Shaping a minibinder against a prophage tail fiber domain

A cysteine on a beta strand is the landmark of the site we are looking at, a surface built from strands, loops and helices. The target is a prophage tail fiber N-terminal domain-containing protein from Enterobacterales.

Here is its sequence: MSVLISGVLTDGAGLPMSGYHIILKARQNTSAVVMRTVATVVTGSAGEYAFGAQTGRYDVYLRSCIEREYCVGDISVYDDSKPGTLNDFLTALDEGDLKPDVVKRFEEMVAQAQQSAEAAAESERQAGQHVADAQQIKSDCETLADNVQQNAEDV

And here is the starting minibinder, 94 residues long: GPFRLSLSALVRDDDDEPVFRFRLRGPNVILIIVVIVDDDADDEEEAEEEIRRSLERFVRNPPPPGTLVVGVVRLSLRRLLRVYRWMISFIRSQ

Co-folded model of the target and the binder:
């Protein structure tokens, strides 16, 4: 039994995403995750789409006529699912929100960036101290050389 | 307020660039922003501004129910982190 999924796809500016491929990839049995393309539909000139989906769980991908598809979410279709939009199906499975591993990795990247900035600032401070020390040594050497020259001339 | 922001990383089969997905869920509408991480990206300022305008438009003038809004941009990791922090602050202010 197929469930009708239909609606409109737009970009961030509110313009229709015409000619986009909506690709459903099914997950296979629970012992191994195998992704298989099950359906492909192309949006119309107003960004409209309509397709029938059998029961199952799918990852939803978009692809323009330019390469590289990208995942926009996942849906589950049940025997008693009502016809609706992709939004209806995407919101019904409110999952994939701030997954702990993604949030933790993101926070770690932020922390590493901060630590790197702090290390760079410390290195700059130490370099400035080394320059100051070298300038002092040079001045001391110039003073010593002057004193040695004066002593040799007196003799 | 009534909007929920989520972030997920997308695992790809090849060794291509990392991809992140922001999803902003409103009462009856969804905005999805796919970010391809590219530390050599050009025009990051324009991409970042596009994200800001898209979120502002989506929140302040949401599209009709049943509309799925999708944006795709390229950003360096540094810009992605900045945009993420801005998104959190913006959504909290709504």
């Amino acid at each position: 039994m197929s469930v009708l999924i239909s609606g409109v796809l737009t970009d961030g500016a509110g313009l229709p995403m015409s000619g986009y491929h909506i690709i459903l990839k099914a997950r296979q049995n629970t012992s191994a995750v195998v992704m298989r393309t099950v359906a492909t539909v192309v949006t119309g000139s107003a960004g409209e789409y309509a397709f029938g989906a059998q029961t199952g769980r799918y990852d939803v991908y978009l692809r323009s006529c330019i390469e590289r598809e990208y995942c926009v979410g996942d849906i589950s279709v049940y025997d008693d699912s009502k016809p609706g939009t992709l939004n209806d199906f995407l919101t019904a499975l409110d999952e994939g929100d701030l997954k702990p591993d993604v949030v933790k990795r993101f926070e770690e990247m932020v922390a590493q960036a901060q630590q790197s900035a702090e290390a760079a600032a410390e290195s700059e401070r130490q370099a400035g101290q080394h320059v100051a020390d070298a300038q002092q040594i040079k001045s001391d050497c110039e003073t010593l050389a002057d004193n040695v020259q004066q002593n040799a001339e007196d003799v | 307020g009534p909007f929920r922001l989520s972030l997920s990383a997308l695992v790809r089969d090849d060794d291509d660039e990392p991809v992140f997905r922001f999803r902003l869920r409103g009462p009856n509408v969804i905005l999805i922003i796919v970010v391809i991480v590219d530390d050599d990206a050009d025009d990051e300022e324009e991409a970042e501004e596009e994200i800001r305008r898209s979120l502002e438009r989506f929140v302040r003038n949401p599209p009709p129910p049943g509309t799925l809004v999708v944006g795709v941009v390229r950003l360096s990791l540094r810009r992605l982190l900045r945009v993420y922090r801005w998104m959190i602050s913006f959504i909290r202010s709504q």

All structures and binding changes here are computed predictions, not laboratory observations. Each design mutates the best binder so far, which we call the reference.

We begin with R21Y+V29G. The binder's Arg21, on strand 2, rests against target Val72, while its Val29, on strand 3, grazes target Asn87. With both mutations in place, predicted binding improves, and this becomes the reference. Tyr21 keeps the valine contact, lies against target Cys71 and hydrogen-bonds to that cysteine's backbone. A ring tipped with a hydroxyl plausibly suits this strand, though neither mutation is tested alone.

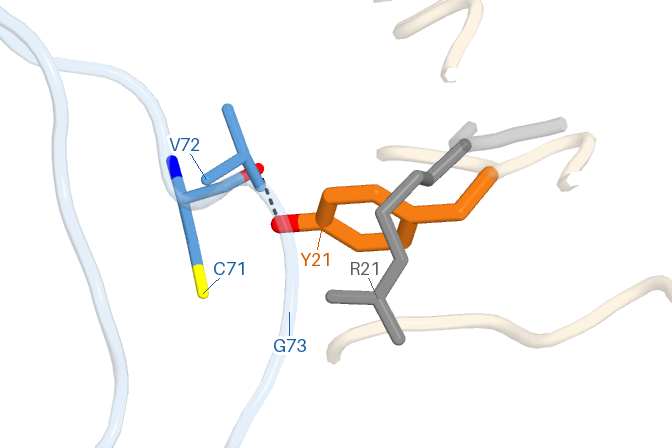
R21Y beside target Cys71, Val72 and Gly73, with the old side chain gray, the new one orange and target residues blue. Only one of the repeated predictions is pictured each time, with dashes for its possible hydrogen bonds; some don't hold up in repeat predictions, and the text doesn't count them.

Next comes L68I+V72M, on strand 4. Binder Leu68 pairs its backbone with target Val8 and Thr10 and nestles among Leu9, Leu86, Asn87 and Leu90; binder Val72 touches target Tyr70. This variant is predicted to lower affinity sharply, so the reference stays. No reliable pose emerges, and we cannot divide the blame.

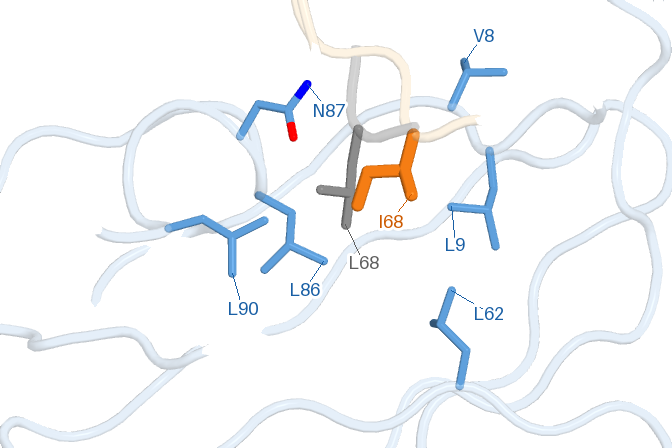
L68I among target Val8, Leu9, Leu86 and Leu90.

L77F enlarges a helix 2 leucine that touches target Ala113. Following this mutation, modelled binding is essentially unaltered, and we keep leucine. The pose shifts and Phe77 meets target Met109, apparently trading one nonpolar contact for another.

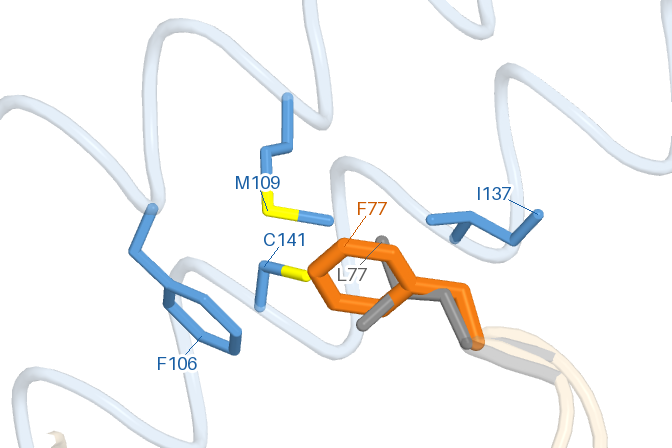
L77F near target Phe106 and Met109, with the old binder laid onto the new pose.

With L68V, the binder shortens the side chain lying against target Leu9, Leu86 and Leu90. Its predicted affinity falls steeply, and the mutation is dropped. There is no trustworthy pose to inspect, but valine, which branches right beside the backbone, may fit that hydrophobic cluster poorly.

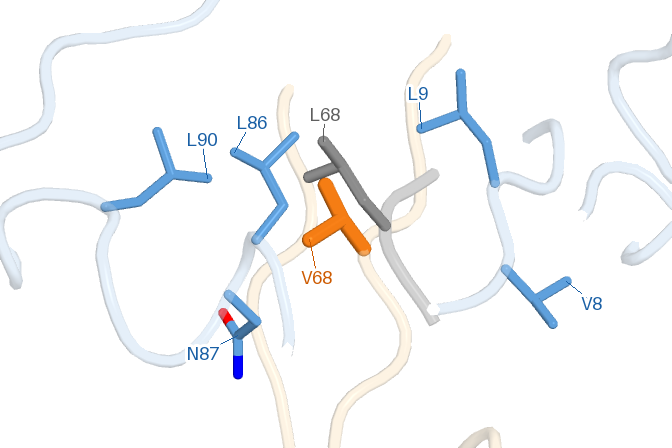
L68V with target Leu9, Leu86, Asn87 and Leu90.

L68P replaces the same leucine, whose backbone bonds to target Val8 and Thr10. The prediction is that it may render the binder far less potent, so the reference stands. The complex cannot be placed with confidence. Proline lacks an amide hydrogen and would probably disrupt both strand pairing and packing.

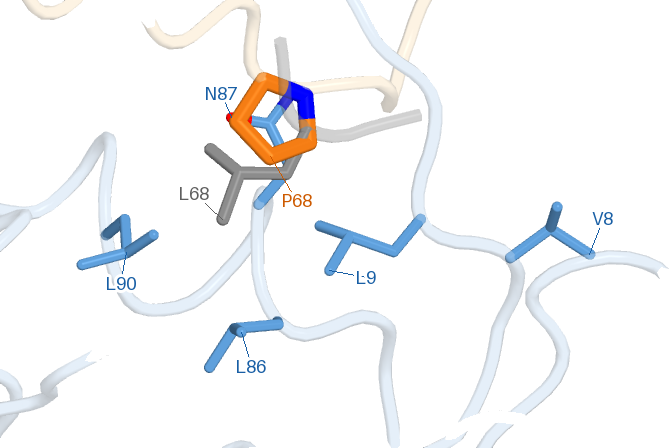
L68P with target Val8, Leu9 and Leu90.

R57Q+L68A changes a helix 1 arginine touching target Ala13, along with the leucine in the cluster. With these in place, the target is expected to be engaged far more weakly, and neither is kept. No dependable pose results. Alanine could leave the cluster underfilled, although the glutamine's share is unknown.

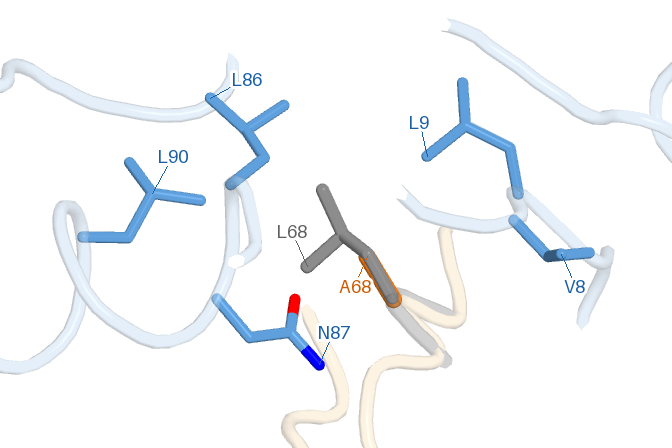
L68A with target Leu9, Leu86 and Leu90.

E50D shortens a helix 1 glutamate with no persistent target contact. The variant is computed to preserve affinity, and we stay with the reference. Aspartate finds no steady partner either, which probably explains the indifference.

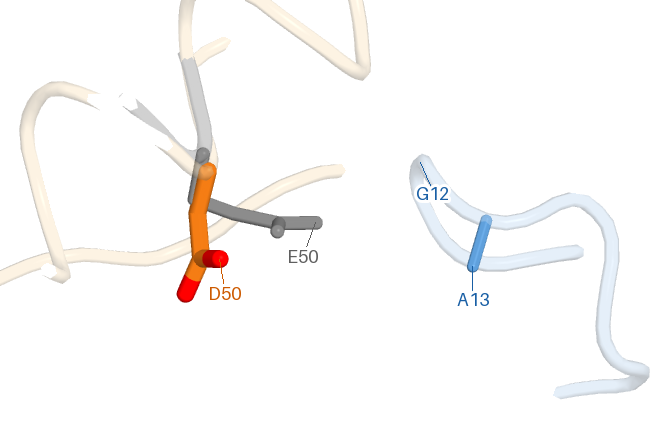
E50D with target Gly12 and Ala13.

G66F alters a binder loop glycine that skims target Gly7, Val8, Thr85 and Asn87. Following this mutation, predicted binding is greatly reduced, so glycine stays. Phe66 only brushes target Thr85, Asn87 and Asp88. Some contacts even appear elsewhere, so contacts alone do not explain the loss. Perhaps the approach to strand 4 needs glycine's small size or backbone freedom.

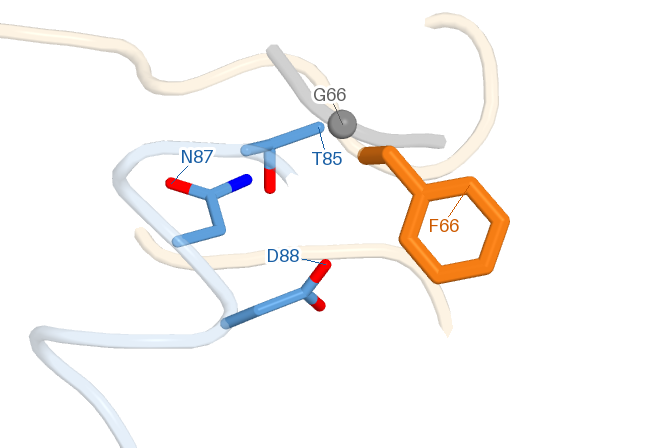
G66F beside target Thr85, Asn87 and Asp88.

Now V72R puts a charge on strand 4, where the binder's valine leans on target Tyr70. Modelled affinity rises, and we have a new reference. In a shifted pose, Arg72 retains the tyrosine contact and forms a salt bridge with target Glu67. Target Arg68 loses a salt bridge to binder Glu17, but also the repulsive closeness of binder Arg74. Better charge matching is a likely reason for the gain.

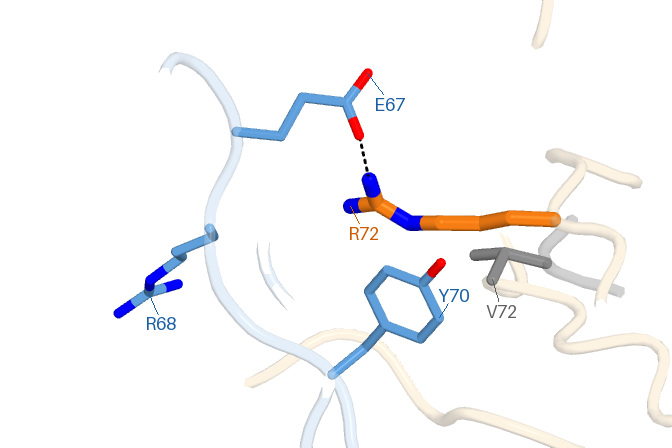
V72R with target Glu67, Arg68 and Tyr70.

D14E lengthens a binder loop aspartate that has no regular partner on the target. It is predicted to leave the binder about equally potent, and is not carried forward. The pose moves and binder Val70 leaves target Tyr70, but Glu14 stays unengaged, so its length presumably matters little.

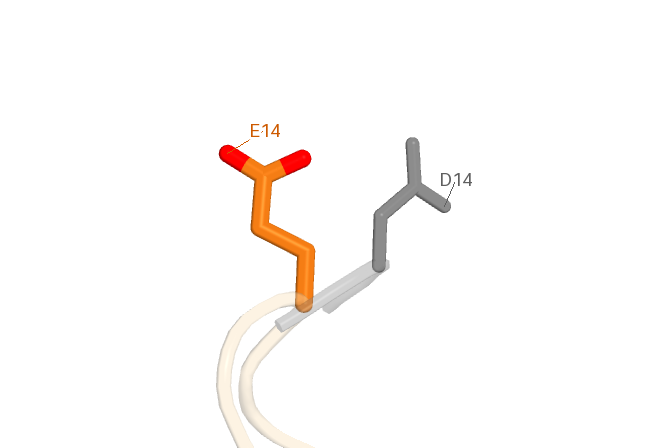
D14E, with the old binder laid onto the new pose and no target residue near enough to draw.

Consider L68I+R82A. Binder Leu68 bonds to target Val8 and Thr10 and contacts Leu9, Leu86 and Leu90, while binder Arg82, on helix 2, has no lasting contact. With this pair in place, computed binding is much weaker, and the reference holds. Ile68 picks up target Asn87 in a shifted pose but loses Leu90 and the bond to Val8. Binder Ala82 remains unengaged, making isoleucine the likelier cause.

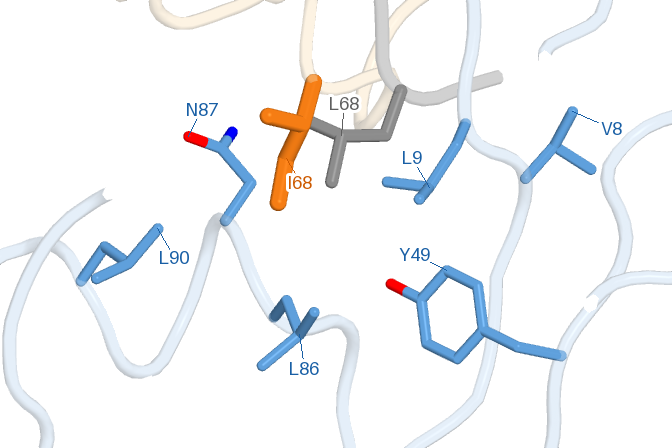
L68I among target Val8, Leu9, Asn87 and Leu90.

R78F replaces another helix 2 arginine without a stable target contact. This variant is predicted to preserve affinity, and is set aside. The pose adjusts, but the ring finds no steady partner, which may be why it adds nothing.

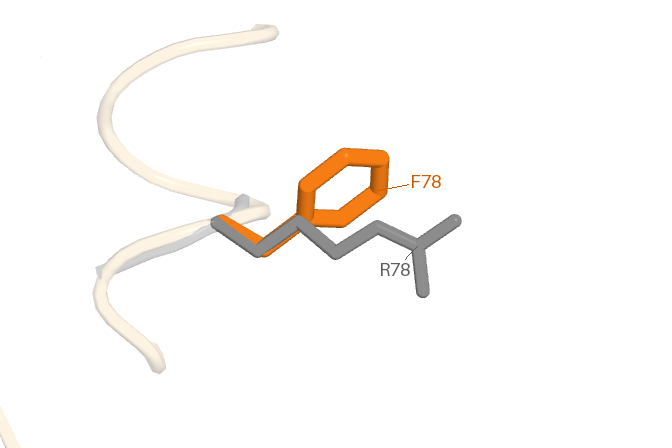
R78F, with the old binder overlaid on the new pose and no target residue within drawing range.

In I30L+R72V, the binder changes Ile30, which touches target Asn87 from strand 3, and Arg72, which engages target Glu67 and Tyr70. Following these mutations, modelled binding is about the same, so the reference remains. The pose shifts, Leu30 adds target Leu90, and binder Val72 keeps the tyrosine without the salt bridge. A gain and a loss may be cancelling.

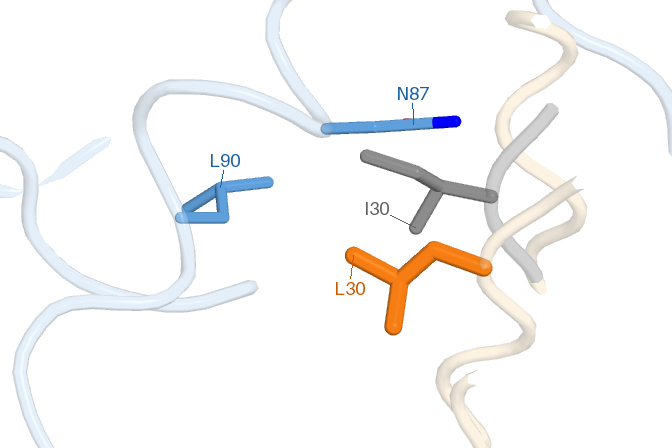
I30L beside target Asn87 and Leu90.

Through L68I alone, the binder moves the branch point of the side chain that meets target Leu9, Leu86 and Leu90. Its expected affinity falls sharply, and leucine is retained. Again the pose shifts, and Ile68 loses target Leu90 and the backbone bond to Val8. Since the two side chains are isomers, shape seems to matter here beyond hydrophobicity.

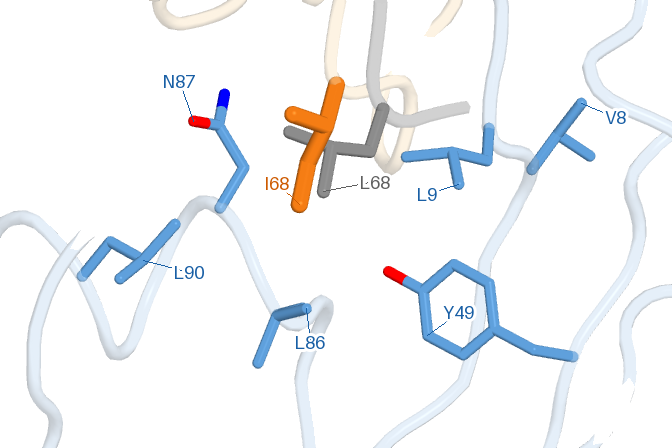
L68I with target Val8, Leu9, Tyr49 and Leu90.

I30L by itself replaces the isoleucine against target Asn87. According to the prediction, it may render the binder more potent, and it joins the reference. Leu30 reaches both Asn87 and Leu90 of the target. As the pose shifts, binder Leu7 pairs backbones with target Leu98, and binder Phe20 settles against that residue too. Leucine's branching probably suits this helix face, though the repositioning may contribute.

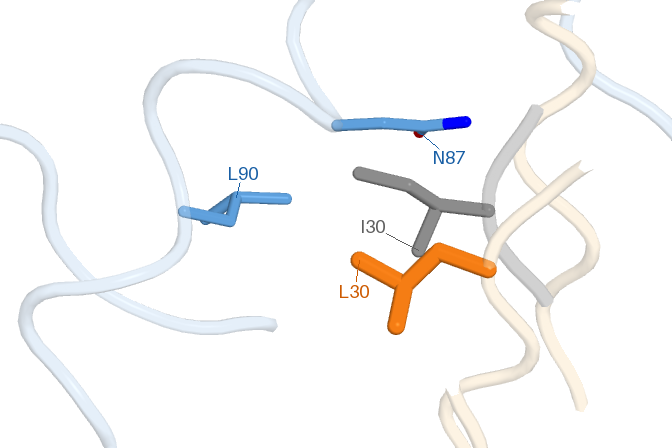
I30L with target Asn87 and Leu90.

R23A trims a strand 2 arginine lying against target Leu93. With alanine in place, the target is predicted to be engaged equally well, and the reference is unchanged. Ala23 still touches Leu93, while binder Arg4 and Ser6 gain hydrogen bonds to the target backbone at Asp94 and Leu93. The long charged side chain appears dispensable.

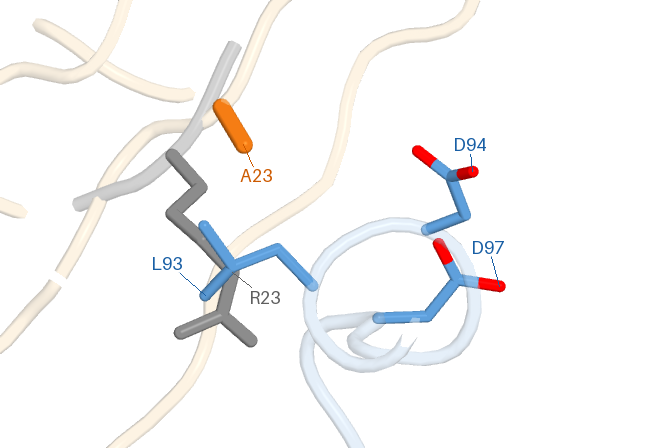
R23A near target Leu93, Asp94 and Asp97.

The best design overall carries R21Y+V29G+I30L+V72R. It has a confidently modelled interface and is predicted to bind far better than the start.

Its sequence is: GPFRLSLSALVRDDDDEPVFYFRLRGPNGLLIIVVIVDDDADDEEEAEEEIRRSLERFVRNPPPPGTLVVGRVRLSLRRLLRVYRWMISFIRSQ

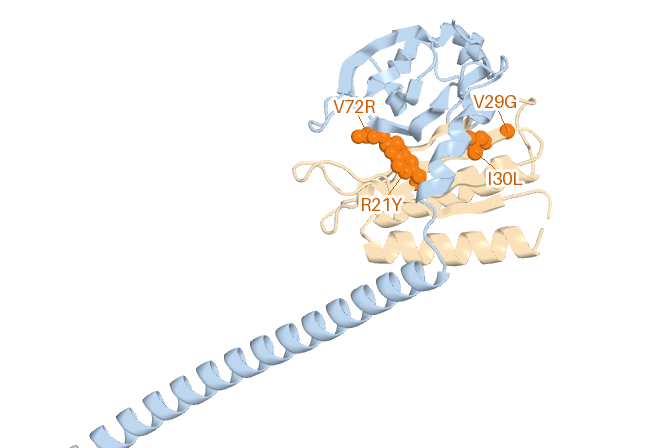
The final complex, with the target pale blue, the binder pale orange and side chains that differ from the start as orange spheres.

So what does this target want? The predictions favor a binder strand paired with target Val8 and Thr10, with leucine at binder position 68 fitting among target Leu9, Leu86 and Leu90. They favor another leucine at position 30, also reaching target Leu90, and tyrosine at 21 against target Cys71, tested only alongside glycine at 29. Arginine is preferred to valine at binder position 72, beside target Tyr70, although its salt bridge to Glu67 is absent from the final model.

Binder helix 2 lies along target Val103, Phe106, Glu107 and Val110, but phenylalanine at binder position 77 or 78 brings no predicted gain. Above all, the predictions argue against a bulky ring in place of binder Gly66, and against beta-branched residues, proline and probably alanine in place of binder Leu68.